The target was a GIY-YIG domain-containing protein from Bacteria candidate phyla.

Target sequence: MKALIYILQFKKSGRFYVGSTTNLERRIRQHKRKHTATTNRFGDFDVVFTQEIESLERARWAEMKIKSWKRRDFIEKIIKDDKISFLEE

Starting nanobody, numbered sequentially along the chain: QVQLQESGGGLVQPGGSLRLSCAASGSIKRIYFMGWYRQAPGKQREQVATISSNGSTDYADSVKGRFTISRDNAKNTVYLQMNSLKPEDTAVYYCNAFVKLRSGRYTESWGQGTQVTVSS

Co-folded model of the target and the binder:
Amino acid sequence: MKALIYILQFKKSGRFYVGSTTNLERRIRQHKRKHTATTNRFGDFDVVFTQEIESLERARWAEMKIKSWKRRDFIEKIIKDDKISFLEE
Amino acid sequence: QVQLQESGGGLVQPGGSLRLSCAASGSIKRIYFMGWYRQAPGKQREQVATISSNGSTDYADSVKGRFTISRDNAKNTVYLQMNSLKPEDTAVYYCNAFVKLRSGRYTESWGQGTQVTVSS
């Protein structure tokens, strides 16, 4: 089953969140509920990137790889390019 | 910049059927999901059914086996077939879509709603 990698940007802090899912609607609703519970820290968010991935397993792997960078500038490049370059080899 | 045009609501007796339609139009680059939510008087809006771009469907427990969501990708249109309708299905039904615009911006859009009333 195809999955998605997505990136959120929180409006107040500007911080990014990287996630993966097979059901974007359900996941966005979960983030909105958690946003209400944790809003003091990060505020509301926008979706700023999505990319369809052929399987959830591969999406989870790519998510973990991106998170491991701990580099905001690498995430900004993904958003600017509108693609995750290492997935296109 | 996305418009959702709903149709198919109305008054029906318990056990009856209705089919809702919702067509998306505008500056759409890609639709990630479309679906239906409903809101009865005095209640919070709740998910009824959603269909994702990968064909995956999700249903509220209260409608499983009675409602079927389907999509015509060529027409950017989603349908909700509602069978075995019950009085508790009475609500305003809202079409919902999450899309990427041609500008690159992501947005969530809602229709104006169509009334479904199940009553003898």

All structures and binding effects here came from computation, not measurement.

## K29D

By the model's reckoning, the K29D mutant was a weaker binder than its parent, the best design so far. The binder's K29, in CDR1, only grazed D82 in a target loop, and aspartate found no steady partner. Binder N54 also lost its hydrogen bond to the backbone of target K2. A lysine near an acid may have helped even without close contact.

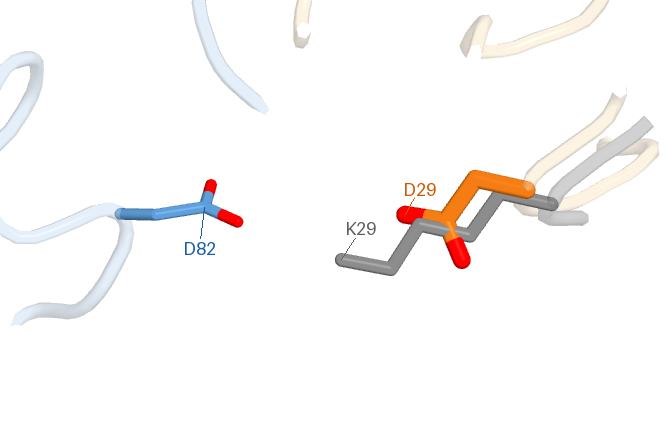
K29D near target D82, with the old side chain in gray, the new one in orange and the target's residues in blue. Dashes in these pictures mark polar contacts in a single prediction; the text follows the consensus of the predictions, so the two can differ.

## N96E

With N96E on the binder, predicted binding was down against the parent. This CDR3 asparagine had hydrogen-bonded to R29 on a target helix. Glutamate might seem a natural partner for arginine, but it ended up near the target's E25, where like charges probably repelled. Nearby hydrogen bonds rearranged, and binder E108 lost its salt bridge to target R29.

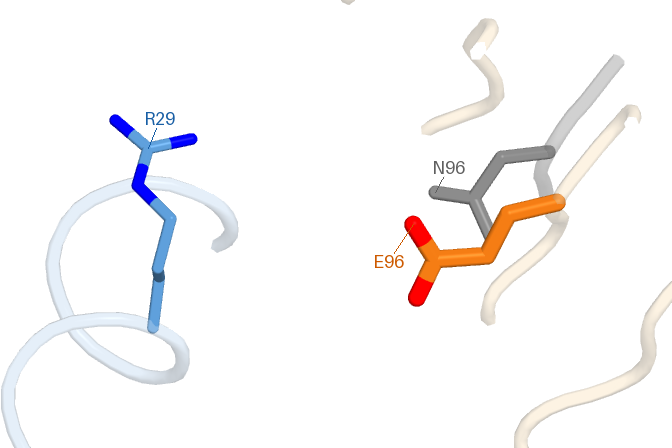
N96E, shown with target R29.

## F33A

Under F33A, computed affinity for the target fell sharply. The binder's F33, in CDR1, had rested against L24 and E25 on the target helix. With only a methyl group left there, the model could not place the binder with confidence, suggesting that the ring's packing mattered.

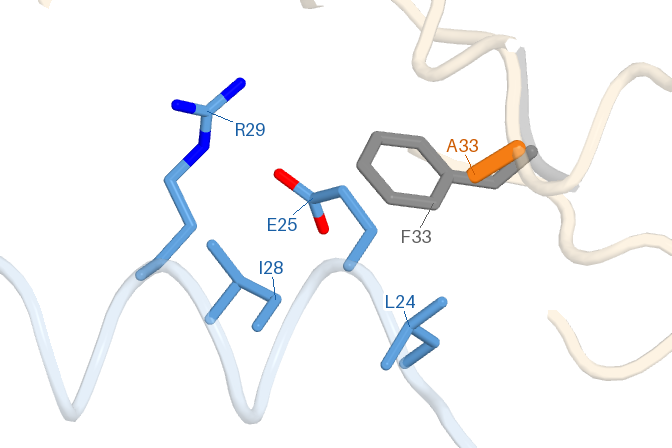
F33A beside target L24, E25, I28 and R29.

## F33H

What happened with F33H was a steep drop in predicted binding. No reliable complex emerged. Histidine kept a flat ring, but a smaller and more polar one, which was probably a poor substitute for phenylalanine against the target's L24.

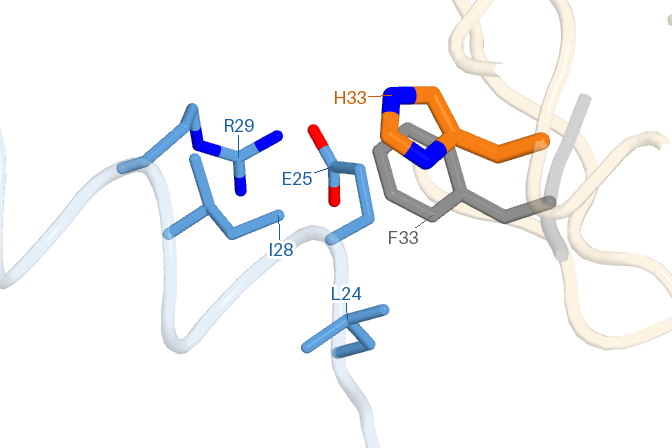
F33H, with target L24, E25, I28 and R29.

## R30V and E108W

The modelled interface with R30V and E108W was far worse than the parent's. The binder's R30, in CDR1, had formed a salt bridge with target E52, while its E108, in CDR3, had paired with target R29 and K32. Both charges gave way to hydrophobic side chains, and the binding mode became uncertain. Because the mutations came together, neither could be blamed individually.

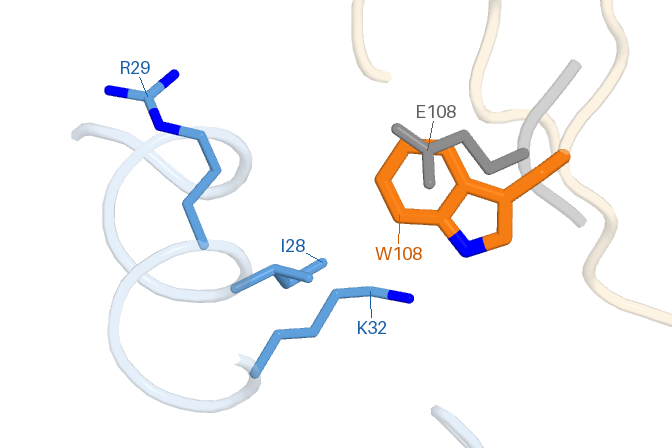
E108W next to target I28, R29 and K32.

## F33K

The model rated the F33K mutant a weaker binder than the parent. Lysine lay against the target's E25 and formed a salt bridge with it, but gave up the ring's contact with L24, and the binder shifted.

Some contacts appeared, including a salt bridge from binder K29 to target D82. However, the binder's framework residues Y37 and Q47 lost their hydrogen bonds to the target helix. The new charge pairs apparently did not make up for the disruption.

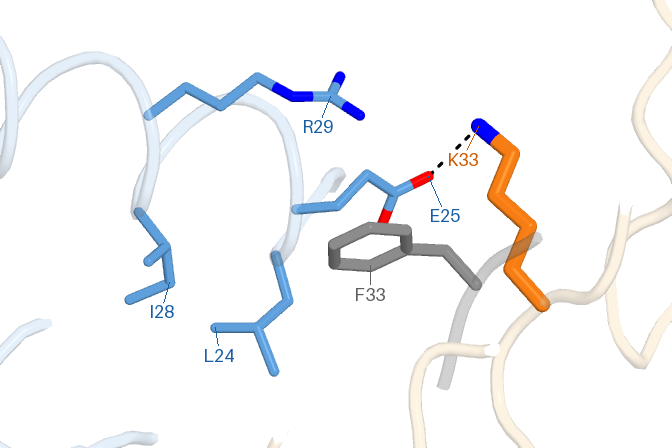
F33K alongside target L24, E25, I28 and R29.

## F33R

F33R on the binder sent predicted binding far below the parent's. Arginine could in principle have paired with the target's E25, yet the model found no convincing arrangement. A long, charged side chain seemed a poor replacement for the ring, though the contacts did not explain why arginine fared worse than lysine.

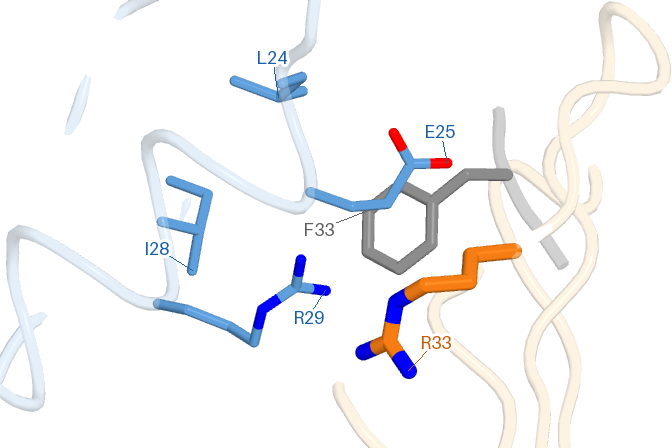
F33R near target L24, E25, I28 and R29.

## S56T

Under S56T, expected affinity held about steady. This CDR2 serine had brushed T22 in a target loop. Threonine, with its extra methyl group, also reached the target's M1 and N23, but all these contacts were faint and probably added little. The parent kept its serine.

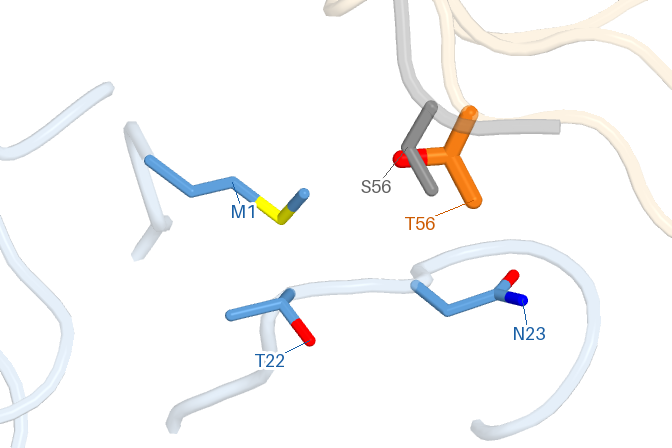
S56T, shown with target M1, T22 and N23.

## Y106Q

Binding was predicted to go down with Y106Q. The binder's Y106, in CDR3, had lain along a target strand from V47 to T50, hydrogen-bonding to both the backbone and side chain of target T50. Glutamine can make hydrogen bonds too, but it lacks the broad aromatic face and only skimmed target V47.

The losses spread: binder R30 parted from target E52, binder Y32 from target L4, and binder F98 from target I28. The tyrosine may have helped hold these residues in place.

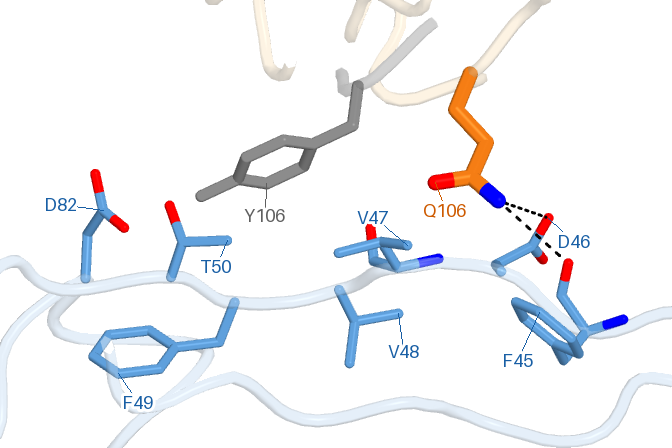
Y106Q and the target stretch from F45 to T50, along with D82.

## D58E

The modelled interface with D58E was about as good as the parent's. The binder's D58, in CDR2, had mixed surroundings, with a salt bridge to target R26 but a like charge nearby in target E25. Glutamate kept both the attraction and the likely repulsion. It added a hydrogen bond to target N23 without a clear gain, and was not adopted.

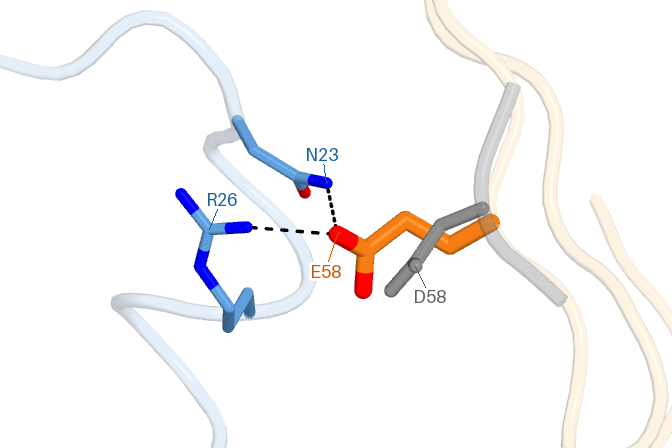
D58E beside target N23 and R26.

## Y32F

By the model's estimate, the Y32F mutant was a much weaker binder than the parent. The binder's Y32, in CDR1, had packed against target L4, L24 and T50 and hydrogen-bonded to that threonine. Removing just its hydroxyl left the model unsure where the binder belonged. The polar contact seemed to supply something the ring alone could not.

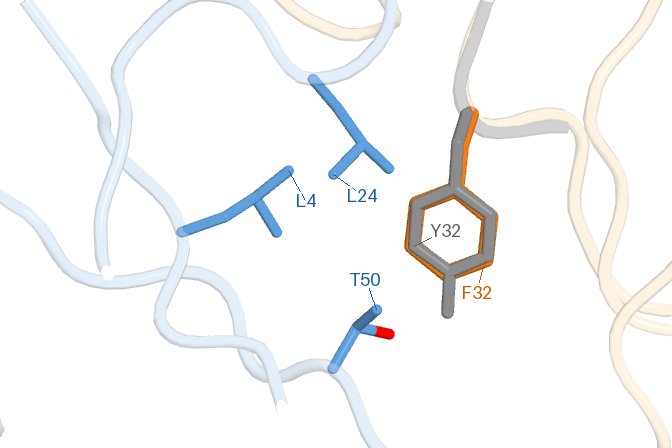
Y32F, with the mutant laid onto the parent's pose, near target L4, L24 and T50.

## K29S

With K29S on the binder, predicted binding was sharply down. The complex could no longer be modelled with confidence. Like aspartate, serine removed a long, positive side chain near the target's D82. The lysine's slight contact did not explain so large a loss, or why a neutral replacement did worse than an acidic one.

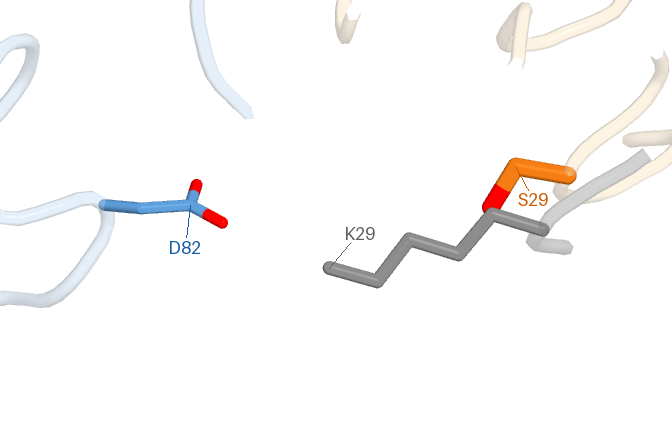
K29S, shown with target D82.

## D58N

Under D58N, computed affinity went up, and this mutant became the parent. Asparagine is close to aspartate in shape but uncharged, so it gave up the salt bridge to target R26 and escaped the like charge of target E25. It made no lasting contact of its own.

Elsewhere, binder Y32 lost touch with target L4, binder F33 with target L24, and binder Y37 lost its hydrogen bond to target E25. The gain therefore seemed to come from relieving repulsion, which would also explain why glutamate had made little difference.

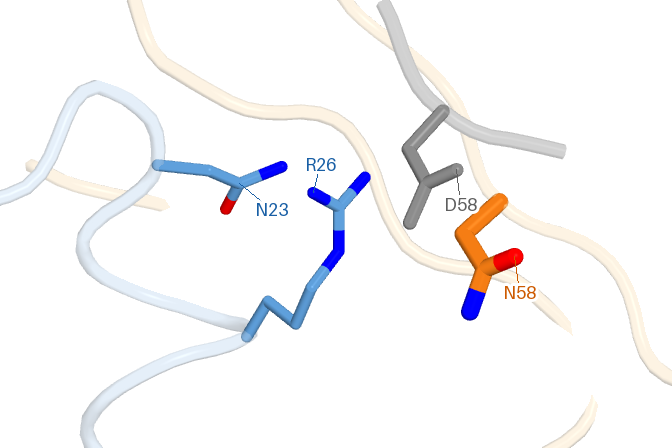
D58N next to target N23 and R26.

## Y32E

What Y32E did to predicted binding was raise it above the D58N parent's, and the mutation was carried forward. Glutamate kept the tyrosine's packing against target L24 and T50, as well as the hydrogen bond to that threonine. Taken with Y32F, this suggested that binder position 32 needed a hydrogen-bonding group more than a ring.

The improvement itself may have come from neighboring residues. Binder K29 formed a salt bridge with target D82, and binder R30 left target E52 to hydrogen-bond with target T50. Meanwhile, binder F98 lost contact with target L24.

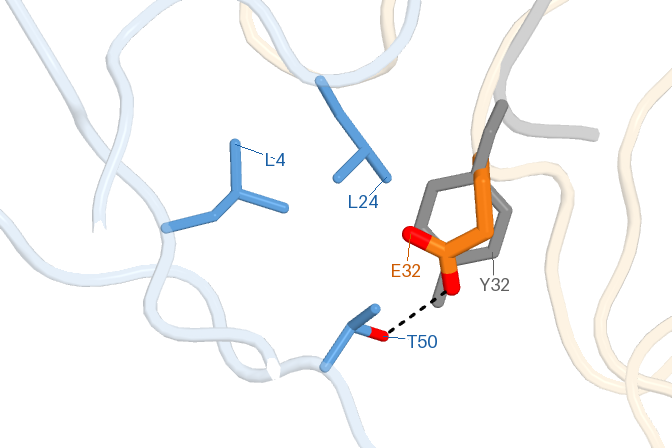
Y32E alongside target L4, L24 and T50.

## F33Y and F98L

The modelled interface with F33Y and F98L was better than the parent's, and both mutations were kept. In the parent, the binder's F33 packed against target L24, E25 and R29. Tyrosine preserved a large ring there and touched I28 in place of R29. In CDR3, leucine maintained the hydrophobic contact that F98 had made with target V47.

Binder S52 gained a hydrogen bond to the backbone of target E25, and binder S56 settled against target M1. Binder E32 lost contact with target L24, and binder Q47 its hydrogen bond to target E25. Neither mutation was tried alone, so the credit belonged to the pair.

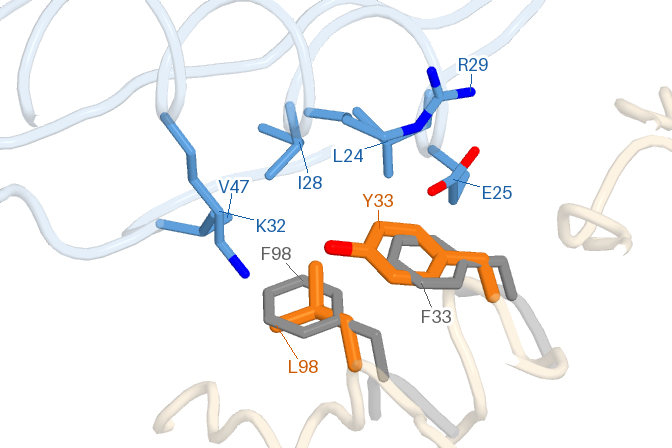
F33Y and F98L, with target L24, E25, I28, R29, K32 and V47.

## Y33D

The model judged the Y33D mutant a far weaker binder than its parent. The binder's Y33 had covered target L24, E25 and I28, and without it no trustworthy complex emerged. Aspartate was probably too short and polar for the two hydrophobic residues, and would have brought a negative charge toward the glutamate.

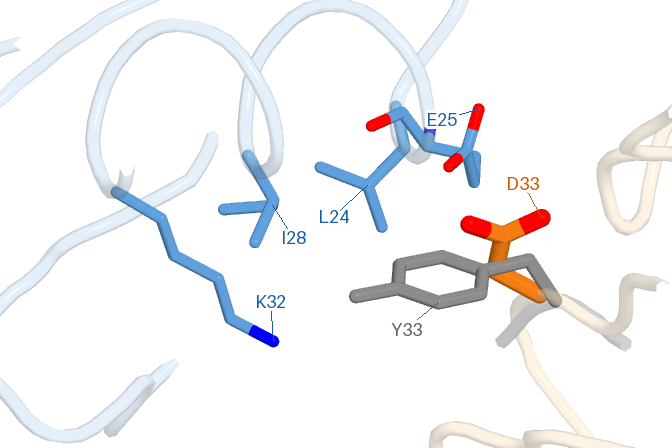
Y33D, with the mutant laid onto the parent's pose, near target L24, E25, I28 and K32.

## Y33K

Y33K on the binder brought predicted binding far below the parent's. Lysine at this position had paired with target E25 in the starting background, but here the binder could not be placed reliably at all. Since both positive and negative replacements fared badly, the common problem was probably the loss of the large ring against the target helix.

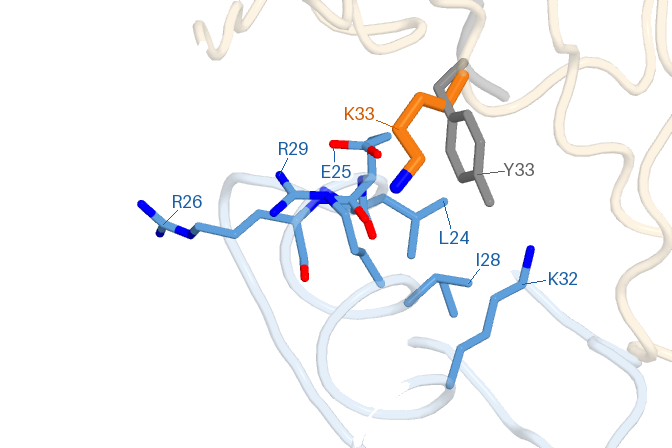
Y33K, with the mutant laid onto the parent's pose, beside target L24, E25, R26, I28, R29 and K32.

## The resulting design

The best design carried Y32E, F33Y, D58N and F98L. It was predicted to bind far better than the starting nanobody, with a confidently modelled interface.

Final sequence: QVQLQESGGGLVQPGGSLRLSCAASGSIKRIEYMGWYRQAPGKQREQVATISSNGSTNYADSVKGRFTISRDNAKNTVYLQMNSLKPEDTAVYYCNALVKLRSGRYTESWGQGTQVTVSS

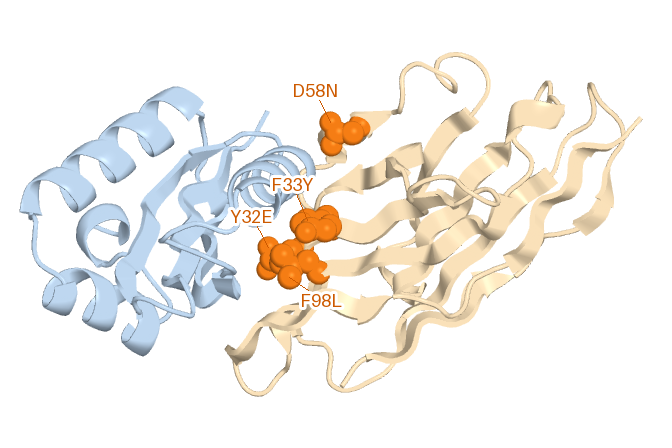
The whole final complex, with the target in pale blue, the binder in pale orange and the side chains that differ from the start as orange spheres.

## What this target wanted

The predictions favored a large aromatic side chain at binder position 33, against L24, E25 and I28 of the target helix. Phenylalanine and tyrosine both served, while alanine, histidine and every charged replacement tried did worse. On the target strand from V47 to T50, they favored tyrosine at binder position 106, which combined broad packing with hydrogen bonds. Leucine at binder position 98 was enough to maintain contact with target V47.

Binder position 32 appeared to need a side chain able to hydrogen-bond to target T50: tyrosine or glutamate, but not phenylalanine. Near target E25, the model preferred neutral asparagine to an acid at binder positions 58 and 96, even at the cost of a salt bridge at 58. In the final complex, binder N58 hydrogen-bonded to target N23 and E25.

Lysine was favored at binder position 29, where it ended up sharing target D82 with binder K100. Binder R30 and E108 finished paired with target T50 and K32, respectively, and looked worth keeping, although they were only tested together. Above all, the predictions argued against trading the binder's large rings at 33 and 106 for small or polar side chains, stripping the polar group from 32, removing the lysine at 29, or putting negative charge beside the target's E25.